The surface this nanobody covers on its target, methylated-DNA--protein-cysteine methyltransferase, is made of a helix near the start of the chain, the end of a second helix and an adjoining proline-rich loop. All the structures and binding effects described here are computed rather than measured.

Target sequence: MTLSIEVYKKLLKVQKGKVTTYGDLAKAVGLKNGQRVIGMIMKNNPFPVIIPCHRVVKFNGEIGGYAYGEKIKSNMLSKEGITIKDGKILDFDIKKHSF

Starting nanobody: QVQLVESGGGLVQAGGSLRLSCAASGRTLDNYVMGWYRQAPGKQRELVAAILGDEIIKYGDFVKGRFTISRGNAKNTVYLQMNSLSVEDTAVYYCAAFRWIEATGTADDPSAYKYWGQGTQVTVSS

Predicted structure:
Amino acid sequence: MTLSIEVYKKLLKVQKGKVTTYGDLAKAVGLKNGQRVIGMIMKNNPFPVIIPCHRVVKFNGEIGGYAYGEKIKSNMLSKEGITIKDGKILDFDIKKHSF
Amino acid sequence: QVQLVESGGGLVQAGGSLRLSCAASGRTLDNYVMGWYRQAPGKQRELVAAILGDEIIKYGDFVKGRFTISRGNAKNTVYLQMNSLSVEDTAVYYCAAFRWIEATGTADDPSAYKYWGQGTQVTVSS
Repeated sequence: MTLSIEVYKKLLKVQKGKVTTYGDLAKAVGLKNGQRVIGMIMKNNPFPVIIPCHRVVKFNGEIGGYAYGEKIKSNMLSKEGITIKDGKILDFDIKKHSF
Repeated sequence: QVQLVESGGGLVQAGGSLRLSCAASGRTLDNYVMGWYRQAPGKQRELVAAILGDEIIKYGDFVKGRFTISRGNAKNTVYLQMNSLSVEDTAVYYCAAFRWIEATGTADDPSAYKYWGQGTQVTVSS
């Protein structure tokens, strides 16, 4: 099983209404300082939406970039019940998934 | 080079079942998206199902729970279990694969797939 598939399997556990961070995903698969590696894996996602790379955000609650644009990412998260103000997730600590 | 060979096609009555198999040779396909596409006469190829690893799966909208894609123990064989078949399922069914890390498209984009089998005919009679 490749690192990317391990990352995708962890991300599949992050349900609608929850988010995770690049750092938390990296830690969940045993990567030290692996945020940039996680970012590349999200960019190469062959199954968008099904593998919910739109639910991966920055450590400070900023939603960040997305393969189809930040506006689409924001719309997808909002449809899932996540309120975003000025590019940041409201109640971020509550919305974070625990691995 | 990867070579894909489909089997299991044939004639079946409406409501019946078929199981398609796709055997891959040349290399292990651990890092590949593998999938099934179909093409009816006069229509474009459309996604039936695609799988990454052993459990990350996408189905075409028309499947509606009737078909199941899976991988064999050696991970070089992909199956398509087709249940509740109807006349609209009559088509040539193709096995396809691409190495997802090098792809320029996603699993539901046929241009993303580098390797294609020759196809197996499925004919559903009423």

Residues are numbered sequentially along each chain, not by an antibody scheme, and every swap is in the binder. At the outset, CDR2 lies against the target's first helix and its loop, while CDR1 and CDR3 meet target Pro46 and Phe47. Each mutant is made from the running best and compared with it.

Q: Is a gain, a loss or no change predicted from T106S with A107M?

A: A loss. In CDR3, Thr106 rests on target Pro46 and Pro48, while Ala107 touches target Phe47 and forms a backbone-to-backbone hydrogen bond with Pro46. The mutant cannot be placed reliably on the target, so its contacts are unknown, and neither swap can be blamed alone. The starting design stays.

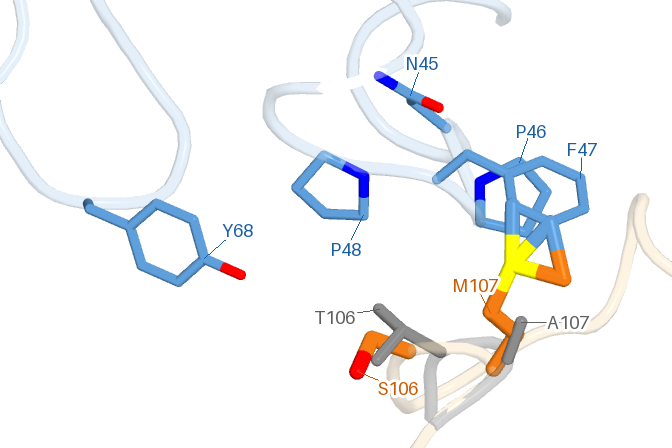
T106S and A107M near target Pro46, Phe47 and Pro48, with old side chains in gray, new ones in orange and target residues in blue. Throughout, dashed lines are the polar contacts of just the one model drawn; a bond that most other predictions lack is treated as absent in the text.

Q: Is the L52G mutant expected to keep, gain or lose binding?

A: It is expected to lose a great deal. Leu52 in CDR2 lies against target Ile5, Tyr8 and Phe47, linking helix and loop. With glycine, no dependable binding position emerges. Removing the side chain probably leaves a hollow in this hydrophobic cluster. Leucine is kept.

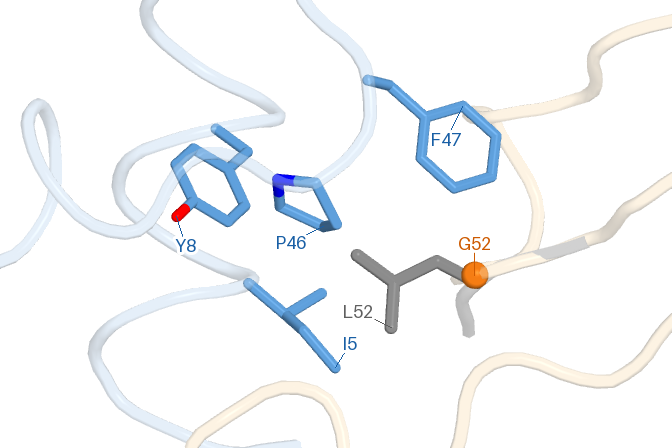
L52G, laid onto the earlier design's pose, with target Ile5, Tyr8, Pro46 and Phe47.

Q: Which label fits the prediction for A103S: beneficial, detrimental or neutral?

A: Beneficial. Ala103 in CDR3 has no lasting contact with the target, whereas serine just grazes target Asn44. Binder Leu52 also picks up target Pro46. A small hydroxyl may suit this polar edge, though so faint a contact explains little. A103S enters the running best.

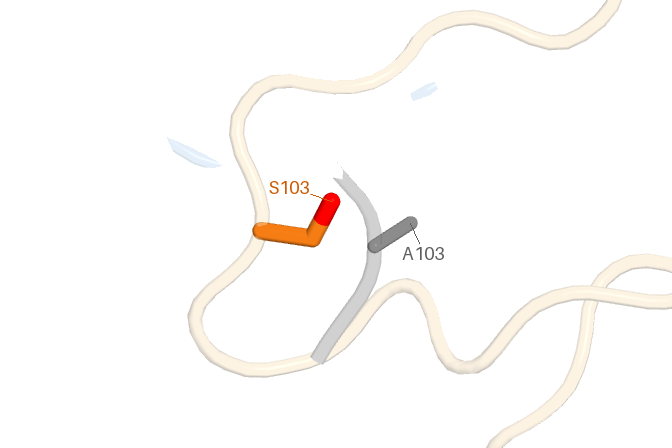
A103S, with no target residue close enough to be drawn.

Q: Does N31F help or hurt predicted binding?

A: Neither, to any clear degree. Asn31 in CDR1 has no steady partner. Phenylalanine reaches target Thr2, and binder Ala50 comes against target Phe47. The added contacts bring no evident benefit, perhaps because a ring at the rim stays largely exposed to water. The swap is not kept.

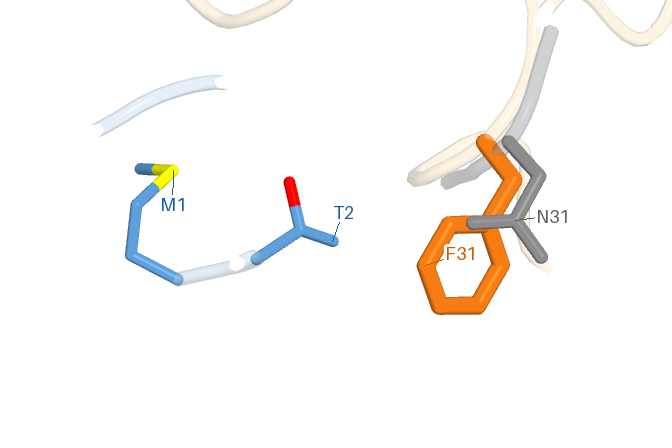
N31F beside target Met1 and Thr2.

Q: Gain, loss or no change from E55Y?

A: A predicted loss. Glu55 in CDR2 lies along target Lys9 and forms a salt bridge with it. Tyrosine still touches Lys9 and adds target Ile5, and binder Ala50 meets target Phe47, but the charge pairing is gone. That pairing seems to be worth more than the extra packing, and glutamate stays.

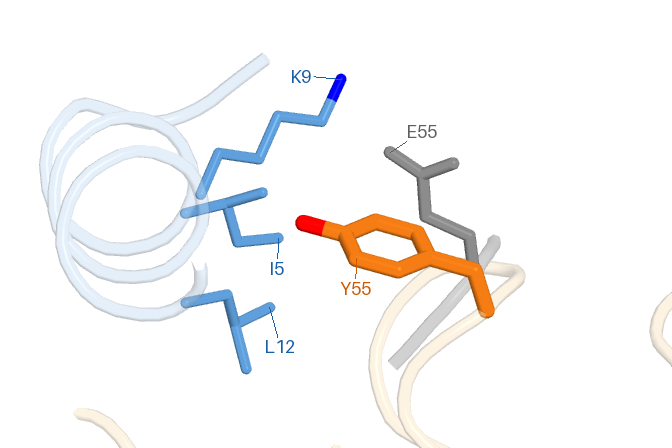
E55Y with target Ile5, Lys9 and Leu12.

Q: Should we expect K58F with T106Y to keep, gain or lose binding?

A: The pair is predicted to lose binding. Phe58 in CDR2 covers target Phe47 and Ile50 as lysine does, and binder Tyr106 meets target Pro46 and Pro48 as threonine does. Binder Ala50 also reaches Phe47. These contacts do not explain the loss or show which swap causes it. Both are dropped.

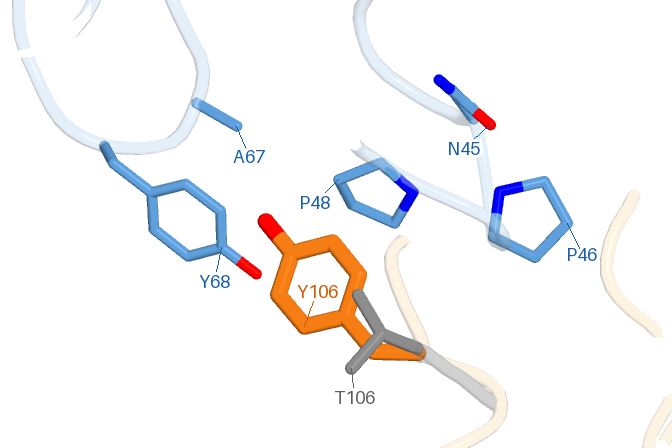
T106Y near target Asn45, Pro46, Pro48 and Tyr68.

Q: Is D30F with V33Y beneficial, detrimental or neutral?

A: Strongly detrimental, by prediction. In CDR1, Asp30 makes no regular contact, while Val33 sits against target Pro46 and Phe47. The mutant yields no trustworthy arrangement on the target. Crowding at position 33 is plausible, but the two new rings arrive together and their effects cannot be separated here. Neither is carried forward.

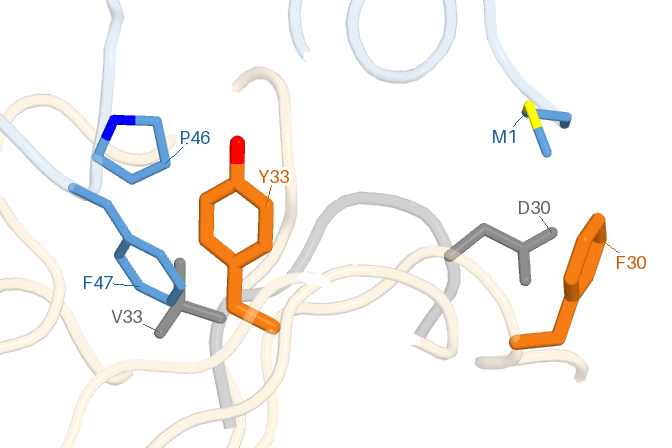
D30F and V33Y with target Met1, Pro46 and Phe47.

Q: Does I57K with E102S help or hurt?

A: It helps predicted binding. Position 57 in CDR2 only skims target Phe47 and Ile50, as either isoleucine or lysine. In CDR3, Glu102 has no stable contact, while serine brushes target Asn44. Binder Ala50 also settles against Phe47. The swaps make the binder's charge more positive, but such light contacts reveal neither the cause nor which swap matters. Both join A103S in the running best.

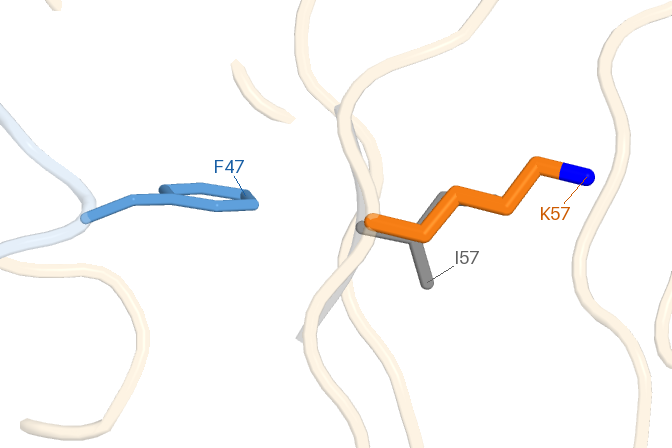
I57K beside target Phe47.

Q: Do S103I and T106S together bring a gain, a loss or no change?

A: A computed loss. Isoleucine at 103 gives up serine's faint contact with target Asn44. Serine at 106 lacks threonine's methyl group and now hardly reaches target Pro46 and Pro48. Either change could loosen CDR3's hold, and the running best is unchanged.

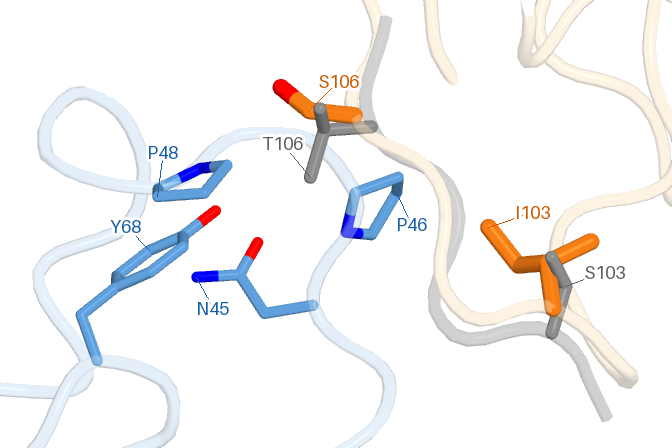
S103I and T106S with target Asn45, Pro46, Pro48 and Tyr68.

Q: Is V33Y on its own expected to keep, gain or lose binding?

A: It is expected to lose binding. Valine touches both target Pro46 and Phe47, but tyrosine keeps only Pro46, and binder Thr106 loses its own contact with that proline. The larger ring probably disturbs a close fit around the target loop. Valine stays.

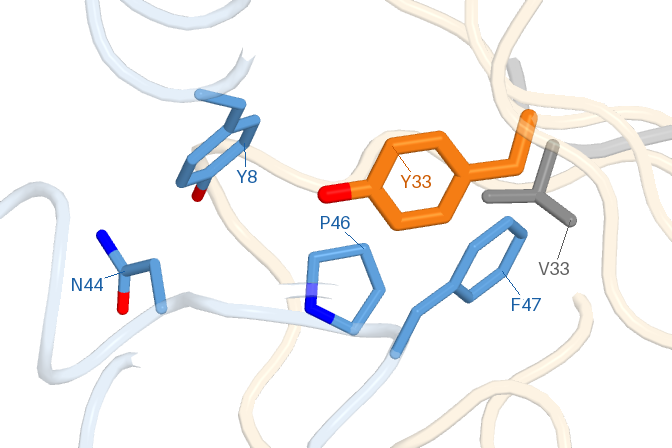
V33Y among target Tyr8, Asn44, Pro46 and Phe47.

Q: Which label suits L52W: beneficial, detrimental or neutral?

A: Detrimental, with a large predicted loss. In the running best, Leu52 nestles against target Tyr8, Pro46 and Phe47. With tryptophan, the binder's placement becomes too uncertain to read. Since glycine also fares badly, the site appears to need a hydrophobic side chain of about leucine's size, and leucine remains.

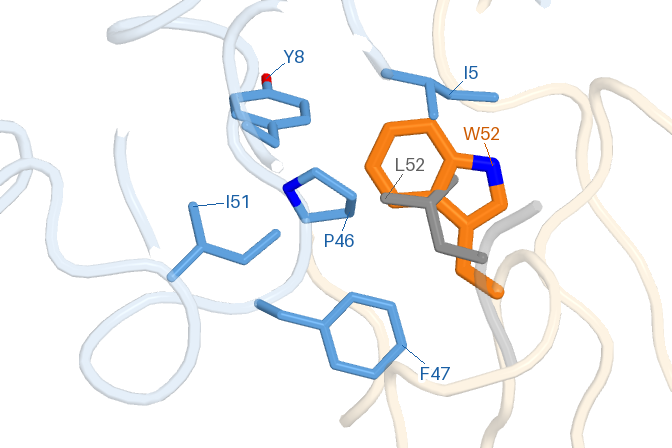
L52W with target Ile5, Tyr8, Pro46, Phe47 and Ile51.

Q: Do E55D and W100Y together help or hurt?

A: They are predicted to help. Binder Asp55 keeps the salt bridge to target Lys9 without glutamate's packing. In CDR3, Trp100 lies against target Ser4, Ile5, Tyr8 and Pro46. Tyrosine retains Ser4 and Pro46 and adds a hydrogen bond to target Thr2. Binder Leu52 also gains target Ile5, and binder Thr104 gains target Lys43. A smaller ring with a polar tip may let the surfaces fit more closely, though the credit cannot be divided between the swaps. Both enter the running best.

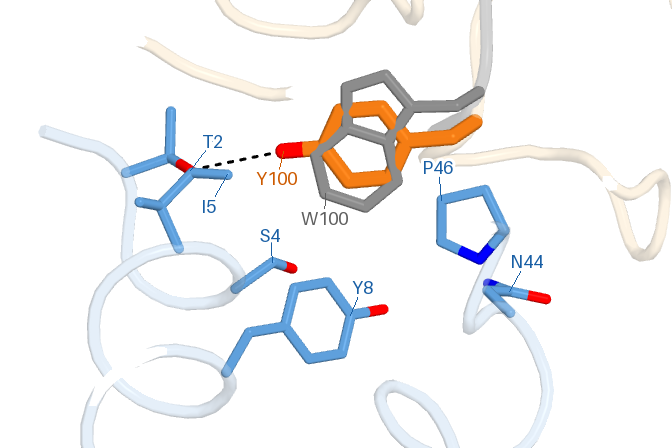
W100Y with target Thr2, Ser4, Ile5, Tyr8 and Pro46.

Q: Gain, loss or no change from D30G with G53R?

A: A large predicted loss. Binder Asp30 just reaches target Thr2, and Gly53 in CDR2 just reaches target Ile5. The mutant has no well-defined position on the target. Arginine might crowd the helix or repel target Lys9, and glycine might make CDR1 floppier, but these are guesses. Neither swap is kept.

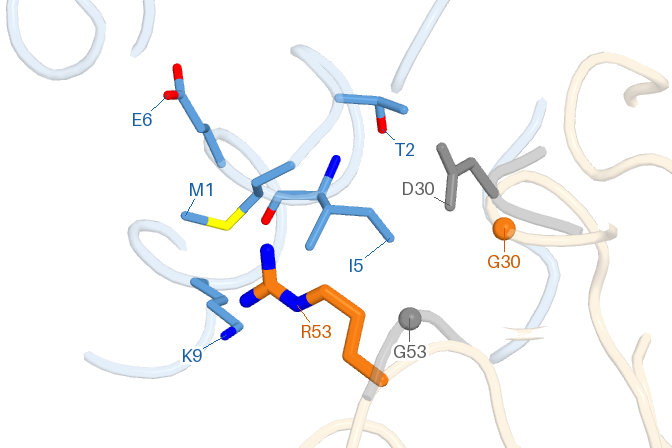
D30G and G53R, laid onto the earlier design's pose, with target Thr2, Ile5, Glu6 and Lys9.

Q: Would the I101W mutant be expected to keep, gain or lose binding?

A: It is predicted to lose heavily. Ile101 in CDR3 makes a backbone hydrogen bond to target Asn44, whereas tryptophan only leans on that residue. Binder Tyr100 gains contact with target Tyr8 but loses its hydrogen bond to target Thr2, and binder Thr104 leaves target Lys43. The bulky ring seems to shift this stretch of CDR3, so that one swap costs several interactions. Isoleucine stays.

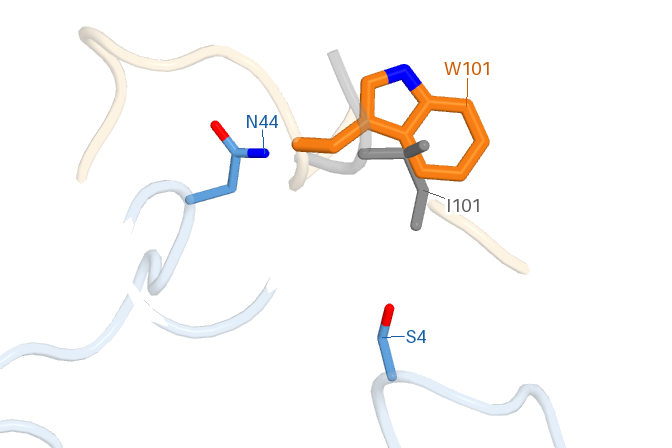
I101W near target Ser4 and Asn44.

Q: Is N31L predicted to be beneficial, detrimental or neutral?

A: Roughly neutral. Leucine turns asparagine's glancing contact with target Thr2 into a fuller one, while binder Ile101 loses its hydrogen bond to target Asn44. These may offset each other. As with phenylalanine, a hydrophobic side chain here shows no net advantage, and asparagine is retained.

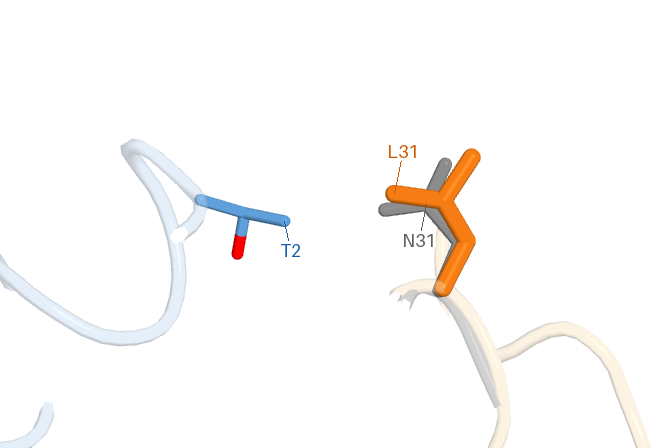
N31L beside target Thr2.

Q: Does A107M alone help or hurt?

A: It badly hurts modelled binding. Ala107 sits against target Phe47, with its backbone hydrogen bonded to that of target Pro46. With methionine, the binder docks differently and the side chain meets target Ile50 instead. Backbones this close probably leave little room for a long side chain, which may also bear on the earlier loss when it is paired with T106S. Alanine stays.

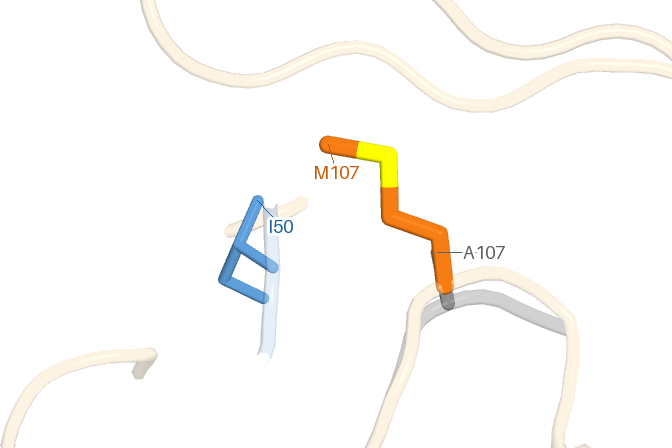
A107M with target Ile50, the old binder laid onto the new pose.

Q: Does Y100L bring a gain, a loss or no change?

A: A predicted loss. Leucine keeps tyrosine's contacts with target Ser4 and Pro46 and adds target Tyr8, but its side chain cannot hydrogen bond to target Thr2. Binder Leu52, Ile101 and Thr104 also lose their respective links to target Pro46, Asn44 and Lys43. Tyrosine's ring and hydroxyl may help seat the surrounding residues, and it is kept.

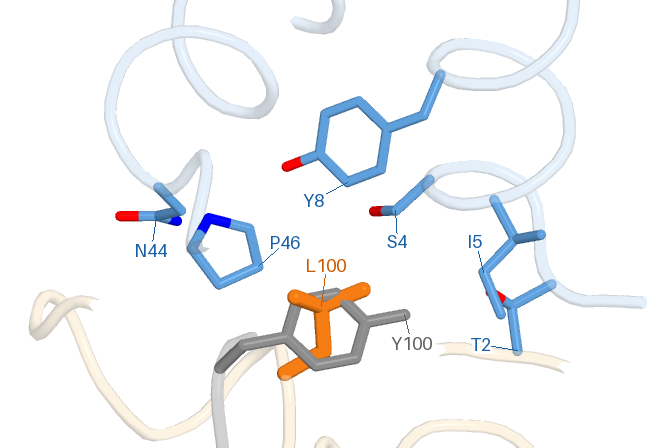
Y100L with target Thr2, Ser4, Tyr8, Asn44 and Pro46.

The overall best design carries E55D, I57K, W100Y, E102S and A103S. It is predicted to bind far better than the starting nanobody, and its interface is modelled with confidence.

Final sequence: QVQLVESGGGLVQAGGSLRLSCAASGRTLDNYVMGWYRQAPGKQRELVAAILGDDIKKYGDFVKGRFTISRGNAKNTVYLQMNSLSVEDTAVYYCAAFRYISSTGTADDPSAYKYWGQGTQVTVSS

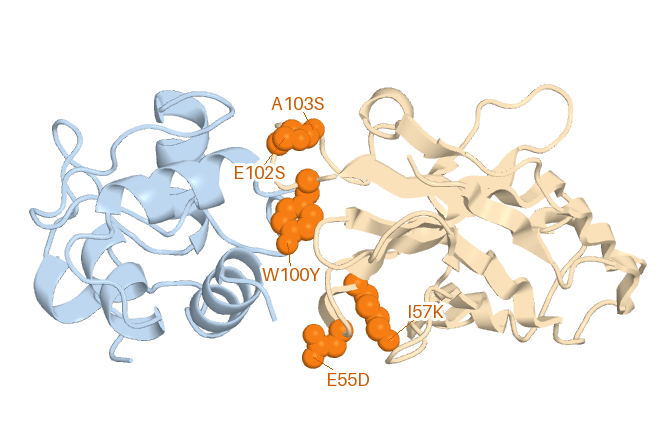
The whole final complex, with the target in pale blue, the binder in pale orange and the side chains that differ from the start as orange spheres.

The predictions favor a binder that fits closely around target Pro46 and Phe47. Binder Val33, Ala50, Leu52, Ile56, Lys58, Phe98, Thr106 and Ala107 provide that cover. Size appears to matter as much as hydrophobicity: the preferred residues are a compact valine at 33, a medium-sized leucine at 52 and a small alanine at 107, where the backbones bond. Lys58 and Thr106 also look worth keeping, though their replacements come only in pairs of swaps.

Around this core, the predictions favor an acidic residue at binder position 55 for target Lys9, tyrosine at 100 for target Thr2, and isoleucine at 101 with its backbone bond to target Asn44. Serine suits 103, while Lys57 and Ser102 in the binder are supported only as a pair. They argue against emptying position 52, removing the charge at 55, or adding bulk at 33, 52, 101 or 107, and they show no reward for extra hydrophobic contact at 31.